The starting design is a 125-residue nanobody that sits against a helix near the N-terminus of its target, the diaminohydroxyphosphoribosylaminopyrimidine deaminase/5-amino-6-(5-phosphoribosylamino)uracil reductase from Actinomycetes. Every structure and outcome here is a computed prediction, and none comes from an assay.

Target: MSGPTGADRRWLNAAIELSRHSPPAPDRYAVGALVVGGDGTVLATGYTGEADPRDHAEEAALAKLAGRSGPDLSHATIYSSLEPCTTRASRLASCTGLILAAGIRRVVLALREPLVFADCHGVETLRRGGVEVVEIGDLAPSVRRINAHVLDDRRRPPDGAAG

Starting nanobody, numbered sequentially along the chain: QVQLVESGGGVVQPGRSLRLSCAASGSVFDILITGWYRQAPGKQRELVASILVSKDRTNYADSVKGRFTISRDNSKNTMYLQMNSLKPEDTAVYYCYALQYVRTPSGKITLEFYWGQGTQVTVSS

In silico complex, binder last:
């Protein structure tokens, strides 16, 4: 069982930095992700809306590694500024599903989704799938500031939690 | 790896302007993101402005939007921060930084933060 390392903190900070450049959208989190191999090689990066307006950061990063010749990800870590999603209305697979299917066994994140209800349990779903989840919670305030457009309850309708 | 040196700090009155420079040397290629952070006494470093290099896309902290402008002059390997309408709360040490892909001696590609030494900006009457 391993906690966060100095390298984990550095790569999560890189993911957070990348998230700042997600195209703006009033009802969507700005998220950044890195996939790093067991030897410390940065294999892919991704950010919300990178290639397709509907892309999540994890999806964008993992798509770059897909295919028959893709690297073995069983010793890789994915760094995500925000907890990976468990459900998506517009996609066949969630980000947690993609991470599990990729064979990734370690996830590092800064912020759990603050408005999570019973249907959004990314950390629990990953852990049940045998994935180690490491939270670097002192980086969460930066992620909250980047995502104030979603998290500010004065800008959301009272019944308007988006699905 | 890139080496970064800031200049242009100083003491100015509120409402005035300064332009900071960040000269890059060494390996200046493969920079993913570059920009400016600042740190006031007793506070943590905070983002001021950054550029996603491949898209030339800028990002600004809310506290500086409309007053500060980040830019680059690639012919000089220099990044600038134009700071207009300065306020006392802008007083801080300003650091330029780069998030850069770096090849290790073993041939692996990693991603690293590199920082300048900082330049002091003081806004007071």
């Amino acid at each position: 069982m391993s906690g966060p390392t100095g390298a984990d903190r550095r790569w999560l900070n890189a993911a957070i930095e990348l998230s700042r450049h997600s195209p703006p959208a009033p009802d969507r989190y700005a998220v950044g992700a890195l996939v790093v191999g067991g030897d410390g090689t940065v294999l892919a990066t991704g950010y919300t809306g990178e290639a397709d307006p509907r892309d999540h950061a994890e999806e964008a990063a993992l798509a770059k590694l897909a295919g028959r010749s893709g690297p073995d990800l069983s010793h890789a870590t994915i760094y995500s500024s925000l907890e990976p999603c468990t459900t998506r209305a517009s996609r066949l697979a969630s980000c947690t599903g993609l991470i599990l299917a990729a064979g990734i066994r370690r996830v590092v994140l800064a912020l759990r989704e603050p408005l999570v209800f019973a249907d959004c349990h990314g950390v629990e779903t990953l852990r049940r799938g045998g994935v180690e989840v490491v939270e670097i919670g002192d980086l969460a305030p930066s992620v909250r500031r980047i995502n104030a457009h979603v998290l500010d309850d004065r800008r959301r309708p009272p019944d308007g939690a988006a699905g | 790896q890139v080496q970064l040196v800031e200049s242009g700090g100083g003491v100015v009155q509120p409402g005035r302007s300064l332009r900071l420079s960040c000269a890059a040397s060494g390996s200046v290629f493969d920079i993913l993101i570059t920009g400016w952070y600042r740190q006031a006494p007793g506070k943590q470093r905070e983002l001021v402005a950054s550029i996603l290099v491949s898209k030339d896309r800028t990002n600004y902290a809310d506290s500086v939007k409309g007053r500060f402008t980040i830019s680059r002059d690639n012919s000089k390997n220099t990044m600038y921060l134009q700071m207009n309408s300065l306020k006392p709360e802008d007083t801080a040490v300003y650091y330029c930084y780069a998030l850069q892909y770096v090849r290790t001696p073993s041939g692996k590609i990693t991603l690293e933060f590199y920082w300048g030494q900082g330049t002091q900006v003081t806004v007071s009457s």

On that helix, target E17 takes hydrogen bonds from binder Y37 and Y97, while target H21 is held by binder I33, S50, L52 and R57. Framework L47 rests against target R20. In CDR3, L99 and F113 cover target A14, E112 forms a salt bridge with target R10, and I109 pairs backbone to backbone with target V42. Each variant is compared with the template, meaning the best design so far.

Relative to the starting design, F29S with K108N makes a better predicted binder. Position 29, in CDR1, has no steady target contact with either side chain. In CDR3, K108 merely lies against target D39, whereas N108 keeps that contact and hydrogen-bonds to the D39 backbone and to T41. Binder T110 also gains a bond to the target G40 backbone. A short amide plausibly suits this loop better than a flexible lysine, though F29S could contribute. Both mutations enter the template.

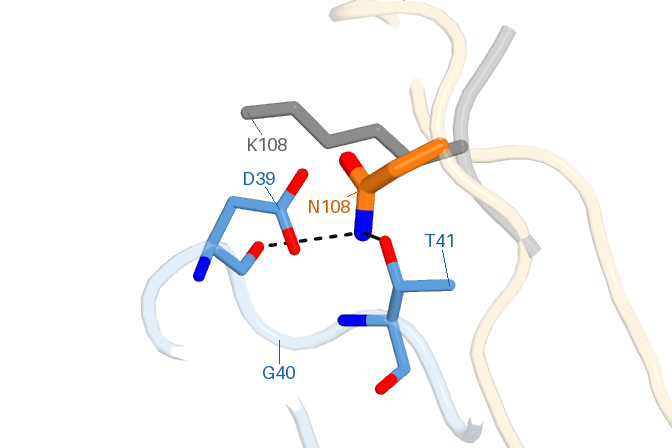
K108N beside target D39, G40 and T41, with the old side chain gray, the new one orange and target residues blue. Here and below, any dashes link polar atoms that lie close in one sampled model; the text counts only contacts that most of the models share.

The N59Y change in CDR2 seems to help predicted binding. Both side chains touch target R20, but an aromatic ring offers arginine a broader surface and possibly a cation–π interaction. Binder E112 and F113 also pick up packing against target R10. Y59 is carried forward.

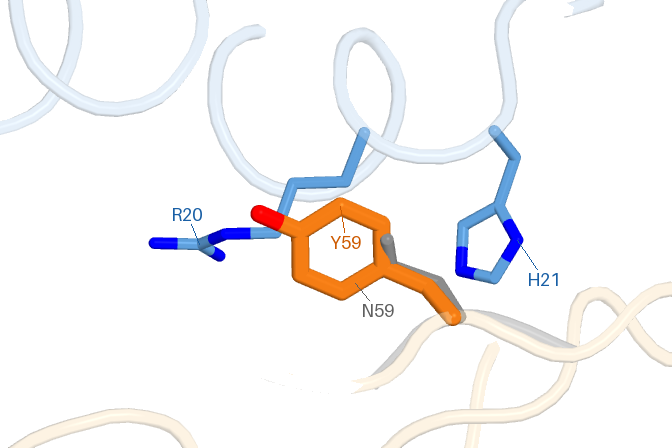
N59Y with target R20 and H21.

With S50M and T110L, predicted affinity sinks far below the template's. The variant has no reliable placement on the target. In the template, S50 in CDR2 hydrogen-bonds to target H21, and T110 in CDR3 to the G40 backbone. Both small hydroxyl side chains give way to larger greasy ones, and either swap could be responsible.

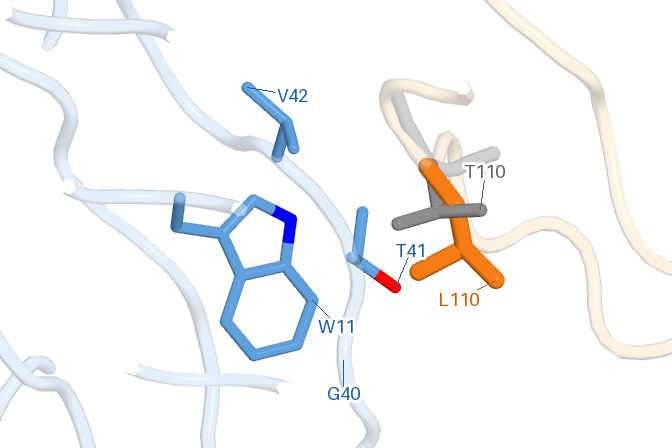
T110L, overlaid on the template's pose, with target W11, G40, T41 and V42.

Y101M plus T110I, both in CDR3: probably a much worse binder. Y101 rests on target V42, while methionine only grazes V42 and T45. I110 loses the G40 bond and makes little contact in return. Binder L111 gains contact with target W11, but N108 loses its bond to D39 and E112 leaves R10. CDR3 appears to loosen, and the blame cannot be divided.

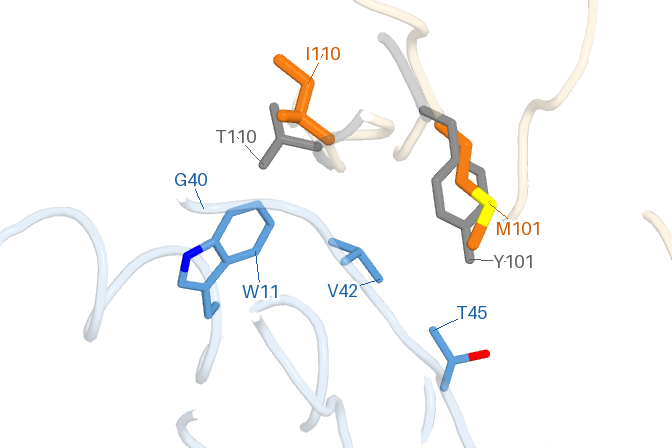
T110I and Y101M with target W11, G40, V42 and T45.

Benchmarked against the template, Y101H ranks lower for predicted binding. Histidine hardly reaches target V42, and binder E112 and F113 lose their packing against target R10, although I33 gains contact with H21. A smaller, more polar ring is probably a poorer cover for valine.

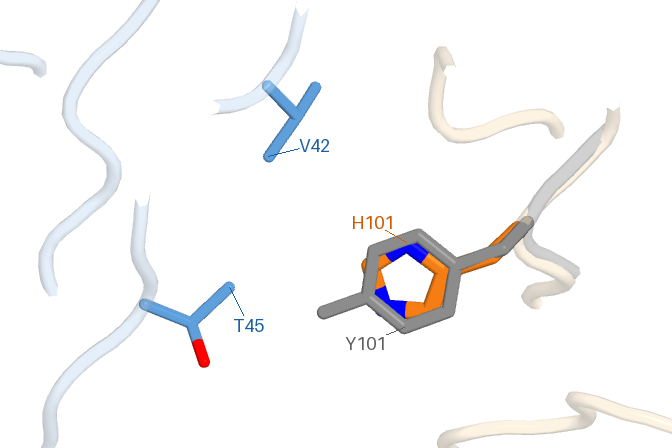
Y101H with target V42 and T45.

L99P makes the nanobody a far poorer predicted binder than the template. This CDR3 leucine covers target A14, and with proline the complex cannot be modelled with confidence. Proline shortens the hydrophobic reach, removes a backbone NH and constrains the chain, so both packing and loop shape may suffer.

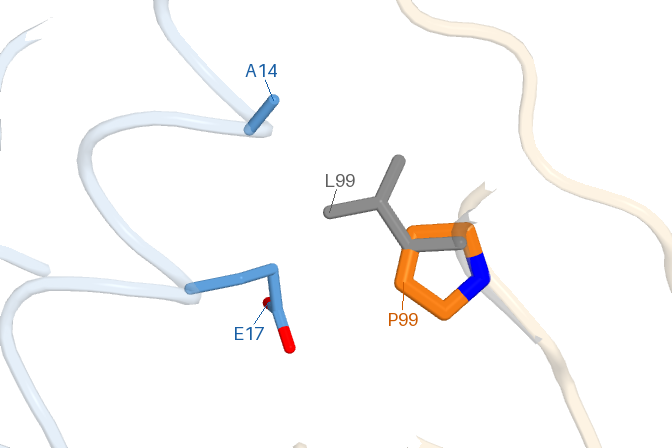
L99P, overlaid on the template's pose, with target A14 and E17.

Combining S50K and I109Y seems to hurt badly in the prediction. No dependable binding arrangement emerges. Lysine puts a long, charged chain where serine bonds to target H21. I109 pairs with target V42 through its backbone, which tyrosine could in principle also do. That makes S50K my first suspect, but the pair does not prove it.

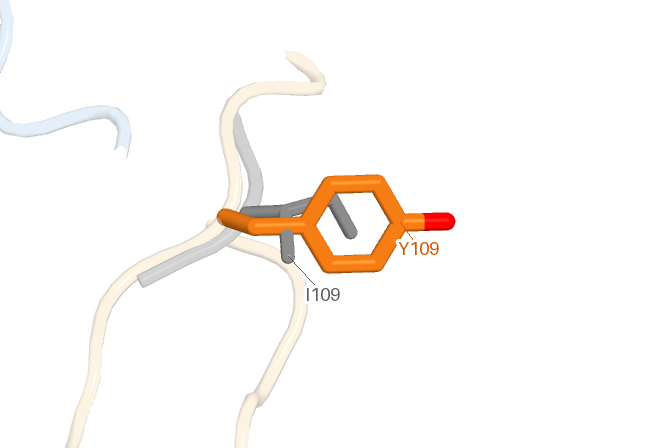
I109Y, overlaid on the template's pose, with no target residue close enough to draw.

The S50D variant's predicted affinity falls well below the template's. Aspartate still hydrogen-bonds to target H21, but it brings a negative charge close to target E17. Binder Y97 loses its packing against E17, while N108 gains some against D39. Repulsion is the likely cause: keeping a hydrogen bond is not enough if the new group conflicts with the residue next door.

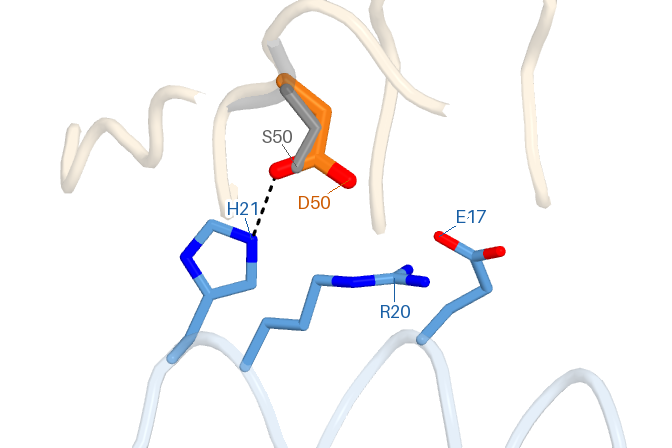
S50D with target E17, R20 and H21.

N108G alone: probably a neutral change. Glycine gives up the bonds to target D39 and T41 and barely brushes T41, and binder Y101 loses its packing against V42. The contacts do not explain why this costs so little. It does caution against crediting the earlier gain to asparagine's hydrogen bonds. The template keeps N108.

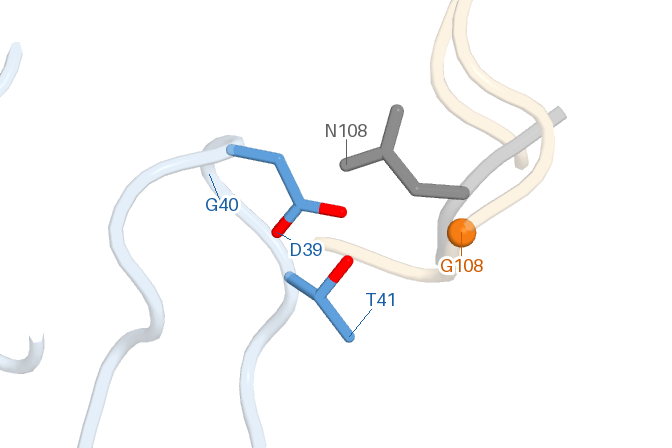
N108G with target D39, G40 and T41.

Set against the template, R57N with Y101W ranks higher for predicted binding. In CDR2, R57 lies against target H21 and makes hydrogen bonds to it involving the backbone, while N57 keeps a simpler hydrogen-bonded contact. W101 spans both target V42 and T45, where tyrosine covers only V42, and binder L111 now meets V42 too. A larger ring covering more of this patch would fit the methionine and histidine results, but neither mutation is tested alone. Both join the template.

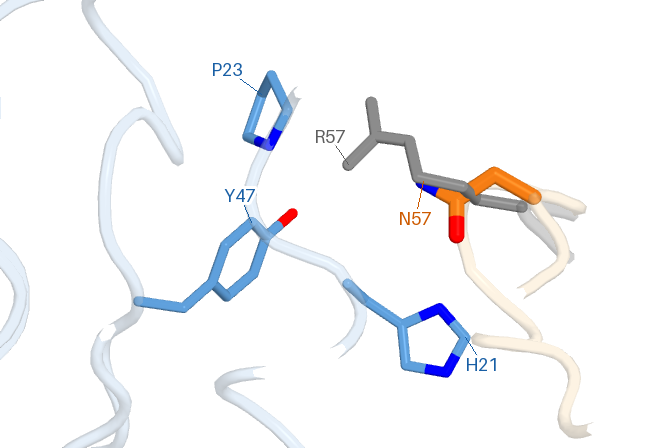
R57N with target H21, P23 and Y47.

Y59F with T110S leaves the nanobody an equivalent predicted binder. F59 still lies against target R20, suggesting that the tyrosine hydroxyl is dispensable. In the current template, T110 hydrogen-bonds to target W11 as well as the G40 backbone. Serine makes only glancing contact there, yet the pair shows no net cost. The template stays as it is.

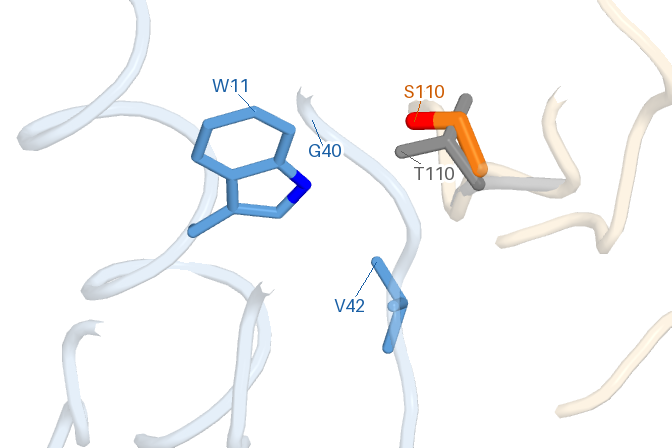
T110S with target W11, G40 and V42.

The Y59G change is predicted to hurt severely. With no side chain left here to meet target R20, the binder's position becomes uncertain. Lost packing is the simplest reading, though glycine may also make this stretch too flexible.

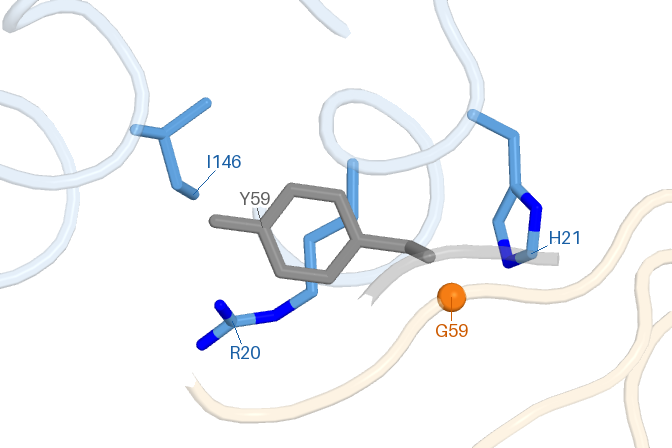
Y59G with target R20, H21 and I146.

With L52F and T110S, affinity probably drops far below the template's. In CDR2, F52 keeps leucine's contacts with target H21 and Y47 and adds L18. S110 again loses threonine's bonds, and binder L111 comes off target V42. Since T110S is tolerated alongside Y59F, L52F is the likelier culprit. Its ring may crowd the site, so touching more residues need not mean fitting better.

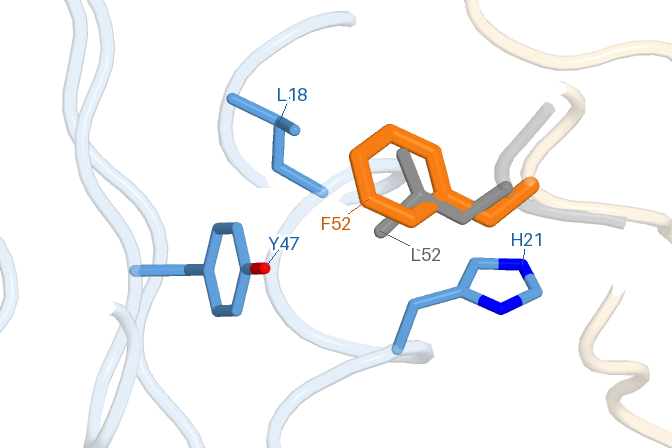
L52F with target L18, H21 and Y47.

Y59N together with T110I: probably a far weaker binder. The restored asparagine still touches target R20, but it gives up the ring that helped earlier. I110 leans on target W11 without either of threonine's hydrogen bonds, and binder F113 loses contact with target E17. The two mutations may well compound each other.

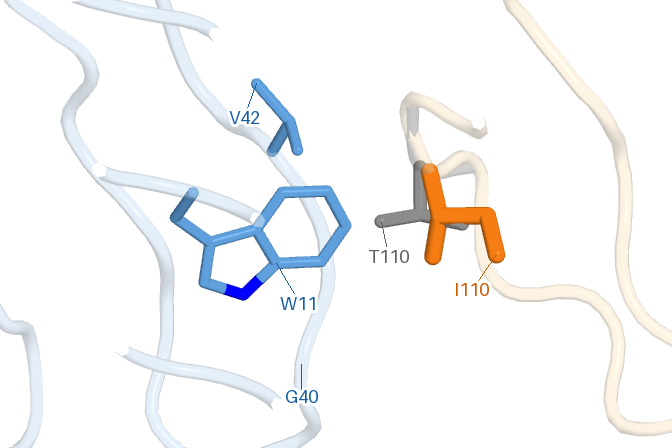
T110I with target W11, G40 and V42.

Compared with the template, N108R plus T110I ranks lower for predicted binding. R108 bonds to the target D39 backbone and lies against that residue, but it loses T41 and shows no salt bridge. I110 only skims target G40 and V42. Position 108 tolerates glycine, and every variant with I110 has fared worse, so I suspect the isoleucine, though it is never isolated.

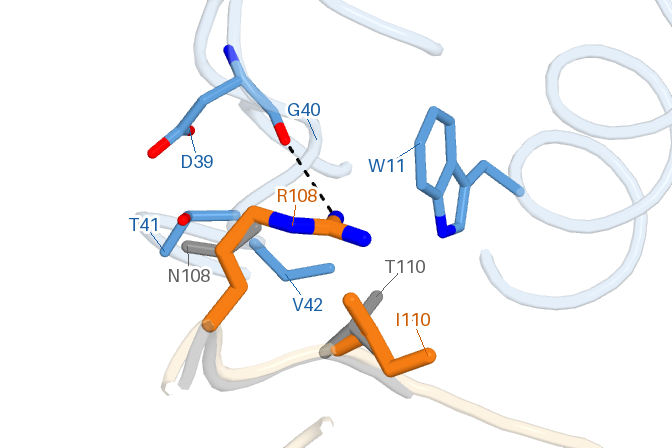
N108R and T110I with target W11, D39, G40, T41 and V42.

I51V with I109V gives a predicted binder on a par with the template. Position 51, in CDR2, hardly touches target H21 either way. V109 preserves the backbone pairing with target V42, and binder N57 gains a backbone bond to H21. Trimming a methyl group probably matters little when the side chain does so little at the interface. Neither mutation is kept.

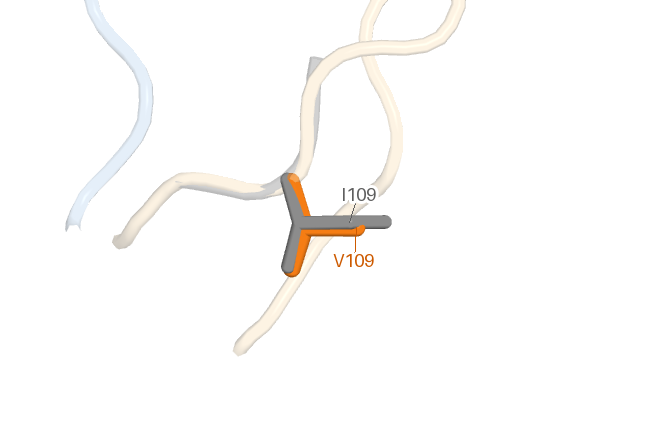
I109V, with no target residue close enough to draw.

Pairing L32V with L99G seems to do heavy damage to predicted binding. The variant finds no convincing position on the target. L32, in CDR1, has no steady target contact, whereas L99G strips away the leucine covering target A14. Given the proline result, position 99 is the likelier cause, though L32 could help shape its own loop.

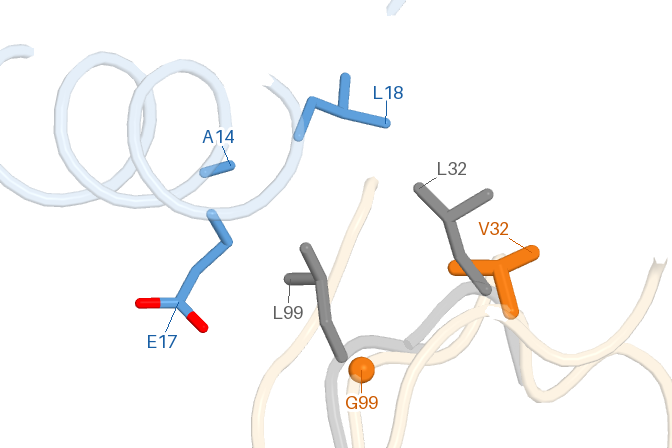
L99G and L32V, overlaid on the template's pose, with target A14, E17 and L18.

The T110M variant's affinity probably slips below the template's. Methionine rests against target W11 but loses the hydrogen bonds to W11 and G40, and binder L111 loses contact with V42. Here position 110 changes alone, and hydrophobic contact appears to be a poor substitute for a compact polar side chain.

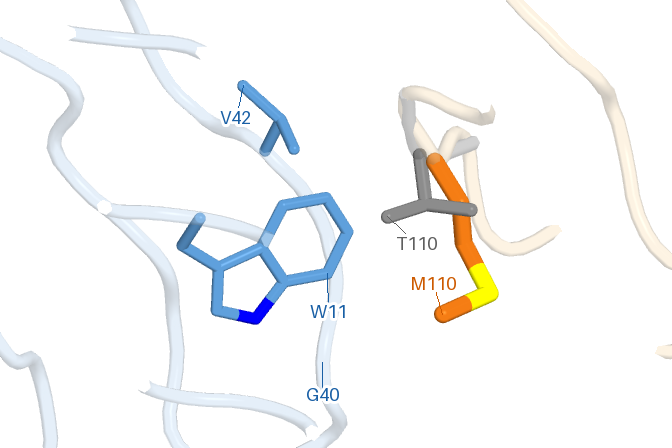
T110M with target W11, G40 and V42.

The best design overall carries F29S, R57N, N59Y, Y101W and K108N. It is predicted to bind far better than the start, with a confidently modelled interface.

Final sequence: QVQLVESGGGVVQPGRSLRLSCAASGSVSDILITGWYRQAPGKQRELVASILVSKDNTYYADSVKGRFTISRDNSKNTMYLQMNSLKPEDTAVYYCYALQWVRTPSGNITLEFYWGQGTQVTVSS

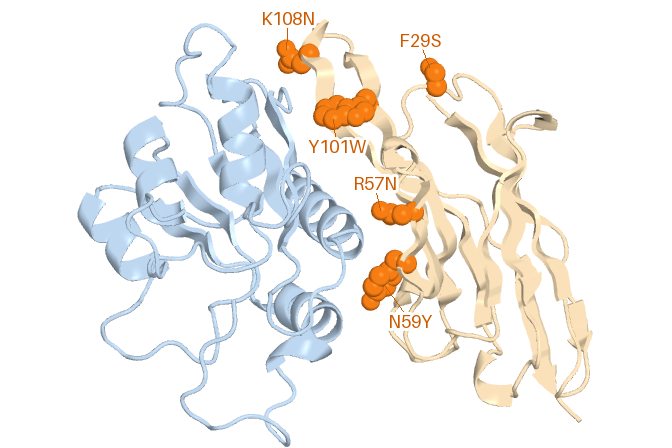
The final complex, with the target pale blue, the binder pale orange and side chains that differ from the start as orange spheres.

So what does this target want? Along its helix, the predictions favor a small, neutral hydrogen-bonding residue at binder position 50 for target H21, leucines at 52 and 99, and an aromatic ring at 59 against target R20, where tyrosine and phenylalanine both appear to serve. N57 also bonds to H21. Binder Y37 and Y97 bond to target E17, with I33 and F113 lying alongside, but these positions are never varied, so their importance is inferred from contacts alone.

Around target D39 to T45, the predictions favor a large aromatic at binder position 101, with tryptophan in the best design, and a small hydroxyl side chain at 110. Position 109 supplies backbone pairing with isoleucine or valine, and 108 accepts asparagine or glycine. They disfavor negative charge at 50 beside target E17, proline at 99, glycine at 59, histidine at 101 and larger hydrophobic residues at 110. On the weaker evidence of paired mutations, long side chains at 50, phenylalanine at 52 and glycine at 99 also look best avoided.